Designing a minibinder for a Campylobacter ankyrin protein

The target is an ankyrin domain-containing protein from Campylobacter ureolyticus, or possibly one domain of it. Its site is an extended, mostly helical surface where aromatic and aliphatic patches lie among charged residues.

Target sequence: MKKMVLIAVLVFSFCIGSESKCNSQSERLLFAISSNNCKVAKEIVNKNPKIVFETNEYGADNMEVLFTYYYVLANYDLWQDYDFNCFLDTFLQAKPNLNFYTQELNLTPLGIVAGLPTSNKIEIFDKLLKAGADIKQMPLKDSDMEILYFAIYNKDLNLMEYLLKNGAPIKKDFFGRIIFEWLSSYKTKNQTNDEIEKIRKSKDFIQDRKWALQSVDIFLKYADIKDFSDKDRLGSINPLTYFNDIEFVKKLVNLGIFDDKKELLEKAINYAKENRRFEIAEILENLKAKKAFKVL

Starting binder, 74 residues in three helices: DYEERKEILKIIVEKMKIADKLMETNPEGVPILRFIMKPLFFLLLKIIREVSKDELKEVFKKFKKFDNYDDFFK

All structures and outcomes here are model predictions, and none has been tested experimentally. Substitutions are always in the binder, and each variant is built on and compared with the running best.

Problem: Lys17 in helix 1 touches target Ser35, and Phe72 in helix 3 touches target Phe180, Ser184 and Lys187. Would Lys17Gln/Phe72Met hurt the binder's grip?

Solution: No, predicted binding holds about steady, and the starting design stays. Both new side chains keep the old partners, suggesting that these contacts need neither the charge nor the ring.

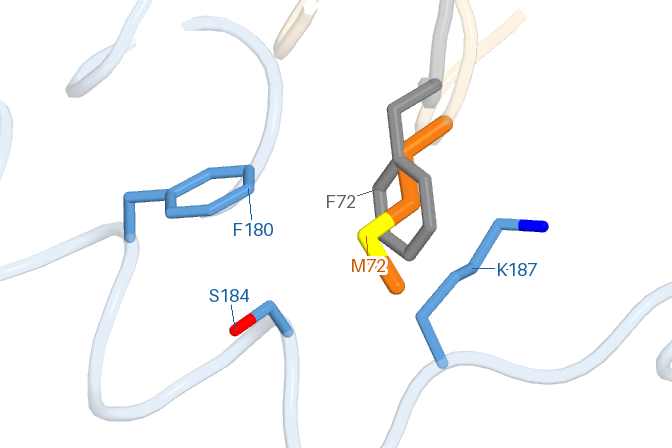
Phe72Met is shown with the old side chain gray, the new one orange, and target Phe180, Ser184 and Lys187 blue. Only one of the repeated predictions is pictured each time, with dashes for its possible hydrogen bonds; the text goes by what most predictions agree on, which may be fewer bonds.

Problem: Tyr2 rests on target Tyr76 and hydrogen-bonds to the Asn75 backbone, while Arg49 in helix 2 forms a salt bridge with target Glu104. In the model, does Tyr2Trp/Arg49His tighten or loosen the complex?

Solution: It loosens the modelled complex greatly and is dropped. The binder cannot be placed reliably, so no contacts explain the loss.

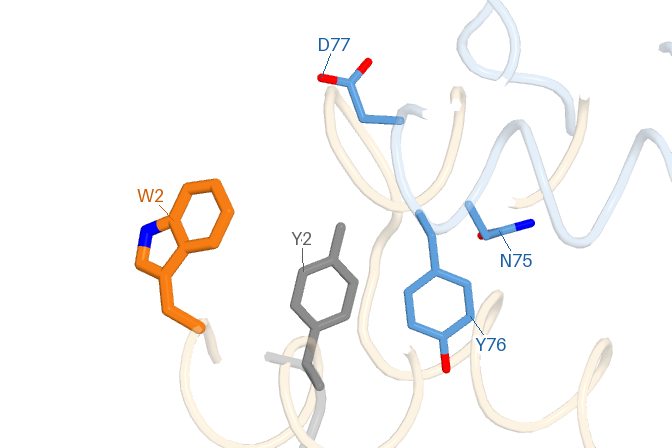
Tyr2Trp is overlaid on the earlier pose beside target Asn75, Tyr76 and Asp77.

Problem: Lys17 meets target Ser35, and Phe63 in helix 2 sits among target Asp144, Met145, Tyr149 and Arg177. Should Lys17Gly/Phe63Leu be considered a gain-of-binding variant?

Solution: No, predicted binding falls sharply, and the pair is discarded. Its pose is uncertain. Glycine may destabilise helix 1, or leucine may fill the ring's space poorly.

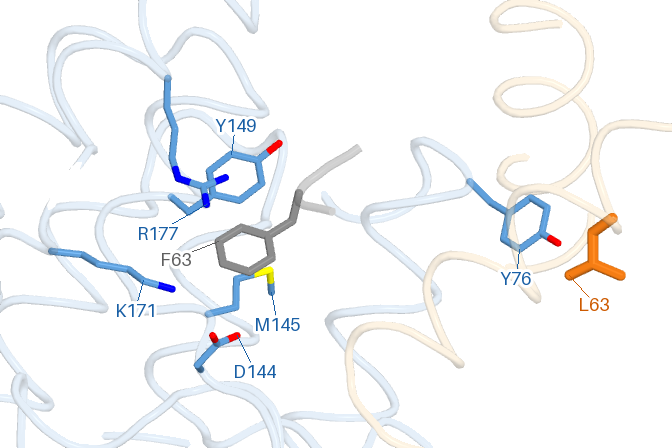
Phe63Leu is overlaid on the earlier pose near target Asp144, Met145, Tyr149 and Arg177.

Problem: In helix 2, Phe35 grazes target Ile16, and Lys38 pairs with target Glu57. Is Phe35Trp/Lys38Tyr affinity-enhancing, affinity-reducing or affinity-neutral?

Solution: Strongly affinity-reducing in the prediction, so the starting design remains. No dependable pose emerges. The larger rings may crowd the interface, but neither can be singled out.

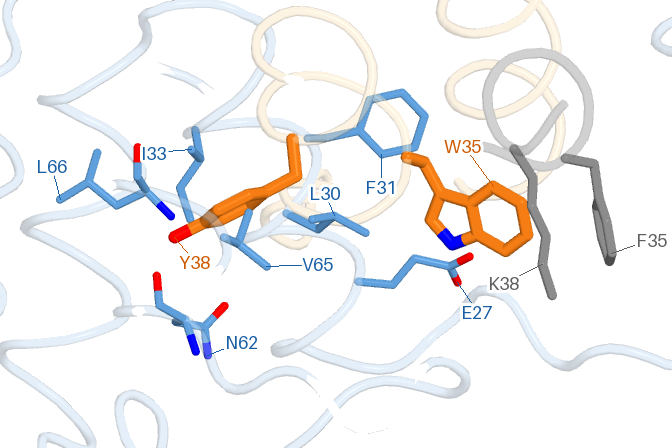
Phe35Trp/Lys38Tyr is overlaid on the earlier pose near target Glu27, Leu30 and Phe31.

Problem: Lys38 forms its salt bridge with target Glu57, while Val59, farther along helix 2, touches target Met145 and Tyr153. Does Lys38Leu/Val59Arg rate as positive, negative or null for affinity?

Solution: Positive, the model predicts, and it becomes the running best. Leu38 trades the bridge for contact with target Glu27, Leu30 and Phe31. Arg59 keeps valine's partners and reaches target Tyr149 and Phe150. Leucine plausibly suits the nonpolar patch, and arginine's long, flat-tipped side chain the aromatic cluster, though their contributions cannot be separated.

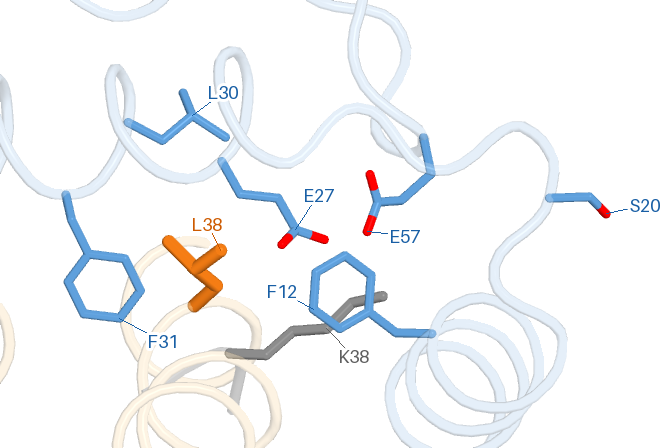
Lys38Leu appears with target Glu27, Leu30, Phe31 and Glu57.

Problem: Arg34 in helix 2 pairs with target Glu27 and leans on Phe31, while binder Phe63 contacts target Asp144, Met145, Tyr149 and Arg177. Would Arg34Leu/Phe63Tyr hurt the binder's grip?

Solution: No, it is predicted to improve it, and both substitutions carry forward. The pose shifts, and Leu34 retains target Phe31 without the salt bridge. Tyr63 keeps the ring's contacts and adds hydrogen bonds to target Glu146 and the Asp144 backbone. Its hydroxyl may suit this polar rim, although either substitution could supply the gain.

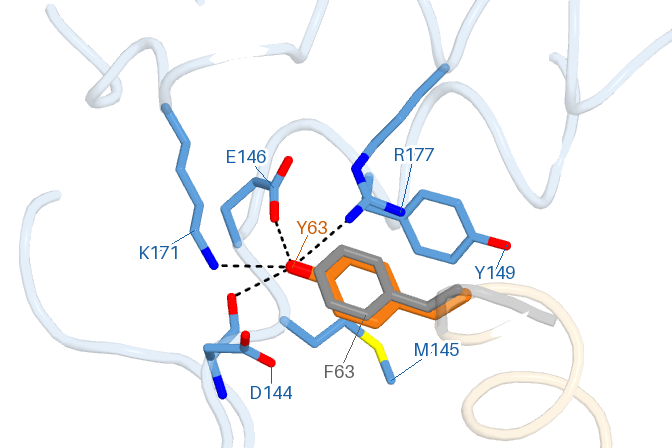
Phe63Tyr appears among target Asp144, Met145, Glu146, Tyr149 and Arg177.

Problem: In helix 1, Lys10 touches target Leu78, and Met16 touches target Ser34 and Ser35. Does Lys10Leu/Met16Leu tighten or loosen the modelled complex?

Solution: Neither; computed binding is about the same, and the running best stands. Both leucines keep those partners, and Leu16 adds target Phe31. They probably replace one adequate packing surface with another.

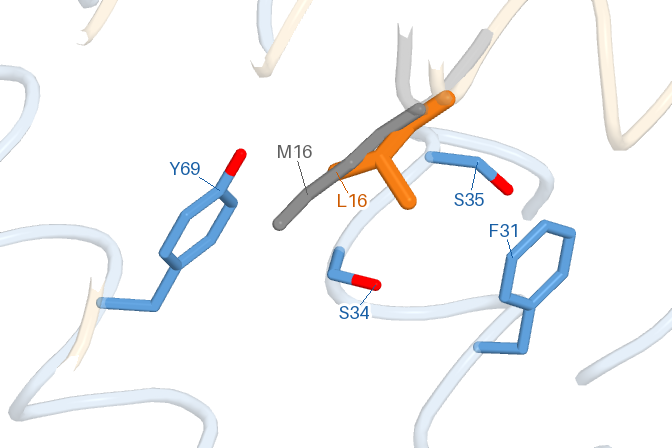
Met16Leu is drawn beside target Phe31, Ser34 and Ser35.

Problem: Lys6 in helix 1 lies against target Tyr76, and Tyr63 packs and hydrogen-bonds around target Asp144 and Glu146. Is Lys6Trp/Tyr63Asp a gain-of-binding variant?

Solution: No, it loses a great deal of predicted binding and is rejected. Without a trustworthy pose the cause is uncertain, but aspartate removes the ring and would bring negative charge to an acidic patch. The bulky tryptophan may also contribute.

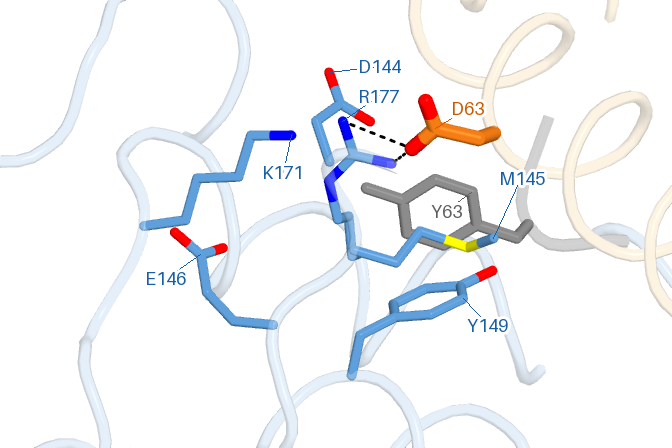
Tyr63Asp is drawn with target Asp144, Glu146, Tyr149 and Arg177.

Problem: Glu55 in helix 2 brushes target Tyr71 and Tyr153. Phe73 in helix 3 nestles among target residues including Phe180, Leu183, Tyr242 and Phe243. Does Glu55Asp/Phe73Lys enhance affinity, reduce it or leave it alone?

Solution: It is roughly affinity-neutral in the model and is not kept. Asp55 skims target Tyr153, and Lys73 finds no stable partner. The pose shifts and binder Asp67 gains a salt bridge to target Arg177, which may help offset the lost packing.

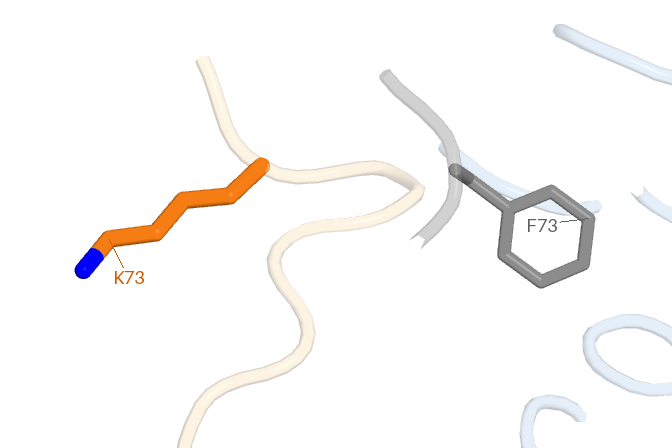
Phe73Lys is shown with the old binder overlaid on the new pose and no target residue close enough to draw.

Problem: Ile47 in helix 2 rests against target Tyr76. Is Ile47Trp positive, negative or null for affinity?

Solution: Most likely null, by the prediction, so isoleucine stays. Trp47 makes no lasting target contact, suggesting that this position contributes little.

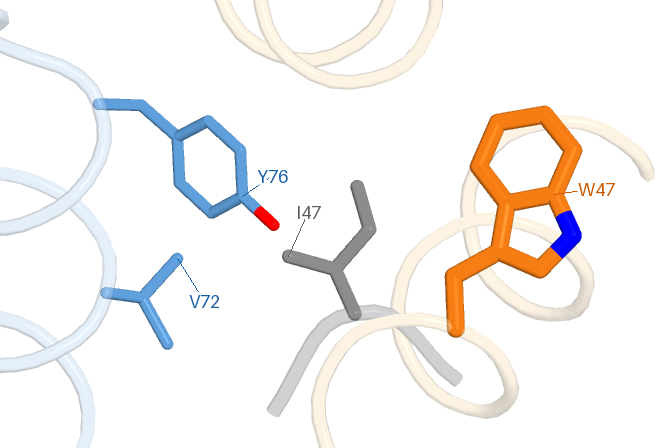
Ile47Trp appears with target Val72 and Tyr76.

Problem: Arg49 lies against target Glu104 and forms a salt bridge with it. Would Arg49Phe hurt the binder's grip?

Solution: No, predicted binding improves, giving a new running best. Phe49 still touches target Glu104 and also reaches Thr68, Val72 and Leu105. This lone substitution earns the credit, probably because broader nonpolar packing outweighs the bridge. The earlier histidine is smaller and more polar, but its effect is entangled with Tyr2Trp.

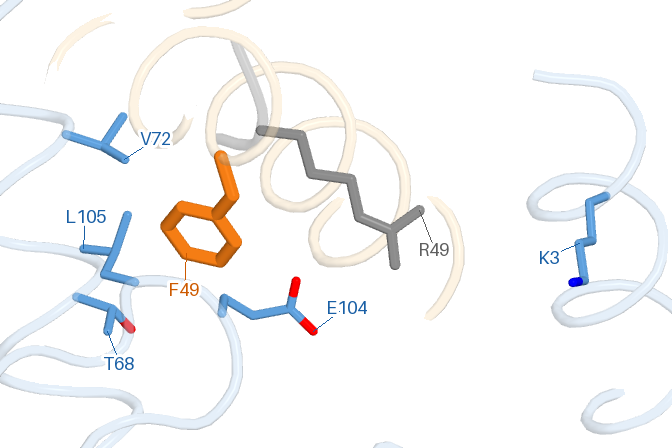
Arg49Phe appears among target Thr68, Val72, Glu104 and Leu105.

Problem: Arg5 in helix 1 touches and hydrogen-bonds to target Tyr76. Tyr63 occupies its usual pocket, now hydrogen-bonding to target Lys171. Does Arg5Leu/Tyr63Lys tighten or loosen the modelled complex?

Solution: It loosens it greatly in the model and is dropped. Leu5 keeps the contact but loses the hydrogen bond. Lys63 gains a salt bridge to target Asp144 yet sits near the positive Arg177. Repulsion, the missing ring or the lost hydrogen bonds could each be responsible.

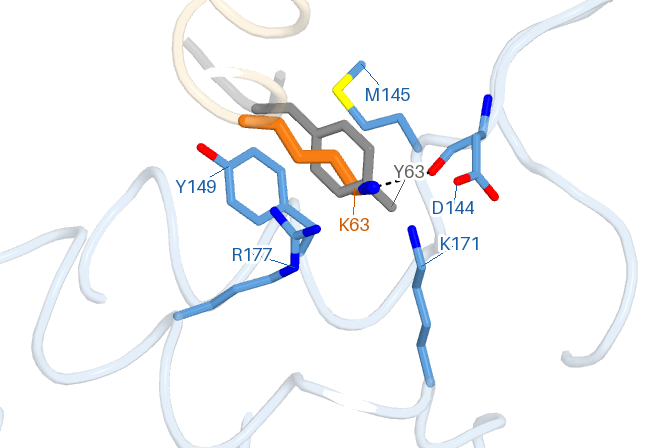
Tyr63Lys is drawn with target Asp144, Met145, Tyr149, Lys171 and Arg177.

Problem: Pro31 in helix 2 has no consistent target partner. Should Pro31Tyr be considered a gain-of-binding variant?

Solution: No, predicted binding is essentially unchanged, and proline stays. Tyr31 reaches target Ile16, but binder Phe35 loses target Phe12 and binder Lys46 loses target Met4, perhaps cancelling the benefit.

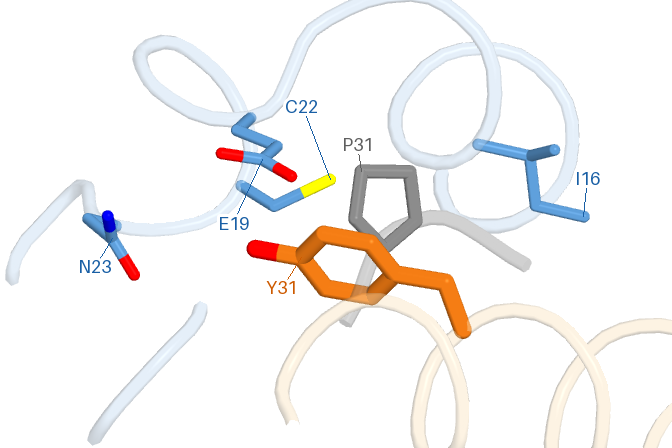
Pro31Tyr is shown near target Ile16 and Glu19, with the old binder overlaid on the new pose.

Problem: Tyr2 contacts target Asn75 and Tyr76, and Lys46 in helix 2 touches target Met4. Is Tyr2Trp/Lys46Phe affinity-enhancing, affinity-reducing or affinity-neutral?

Solution: Affinity-reducing, as computed, and it is set aside. Trp2 preserves tyrosine's contacts, and Phe46 adds target Ile7, Tyr58 and Glu104, so local contacts do not explain the decline. Distant losses, such as binder Asp20's hydrogen bond to target Ser35, may matter.

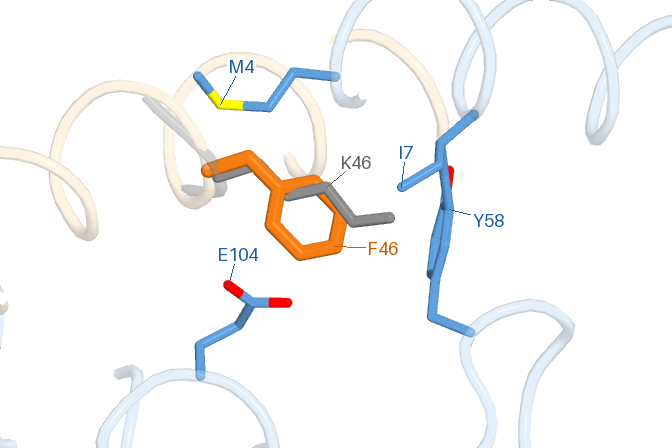
Lys46Phe appears with target Met4, Ile7, Tyr58 and Glu104.

Problem: Asn68, in the loop between binder helices 2 and 3, makes no regular target contact. Is Asn68Tyr positive, negative or null for affinity?

Solution: Negative, the model predicts, so asparagine stays. Tyr68 also lacks a partner, while binder Phe66 loses packing against target Lys231 and Gly235, and binder Tyr69 loses target Phe180. Asparagine may support a turn that positions these neighbours.

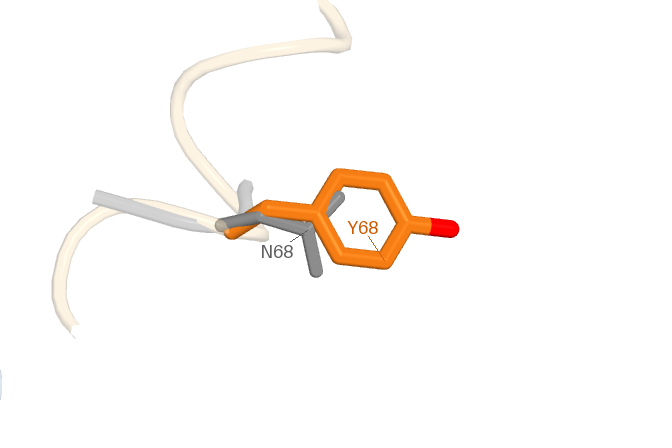
Asn68Tyr is shown with no target residue close enough to draw.

The overall best design carries Arg34Leu/Lys38Leu/Arg49Phe/Val59Arg/Phe63Tyr. Its interface is confidently modelled, and it is predicted to bind far better than the start.

Final sequence: DYEERKEILKIIVEKMKIADKLMETNPEGVPILLFIMLPLFFLLLKIIFEVSKDELKERFKKYKKFDNYDDFFK

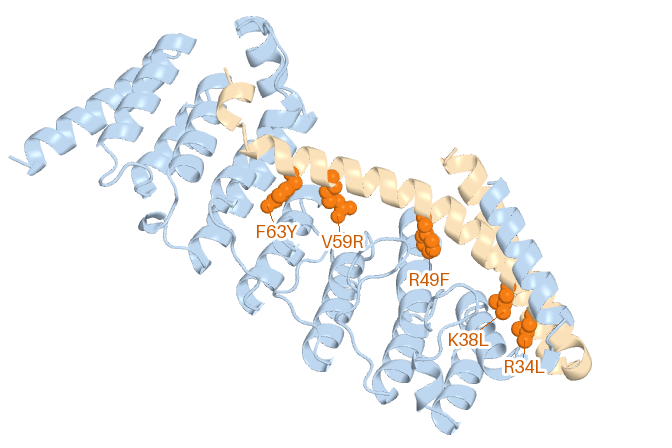
The final complex shows the target in pale blue and the binder in pale orange, with substituted side chains as orange spheres.

The predictions favor a binder whose helix 2 packs broadly along this target. That means leucines at 34 and 38 by target Phe31, phenylalanine at 49 by target Val72 and Leu105, arginine at 59 against the target's aromatic cluster, and tyrosine at 63, combining a ring with hydrogen bonds. Only Phe49's benefit is isolated. Around this core, binder Tyr2 and Arg5 meet target Tyr76, binder Asp20 pairs with target Arg28, and binder Phe66 and Tyr69 cover target Phe180.

The predictions argue against tyrosine at loop position 68 and, on evidence from paired substitutions only, against leucine or a charged residue at 63 and tryptophan at 2. Extra bulk alone is not favored: new rings at 31 and 47 bring no predicted gain.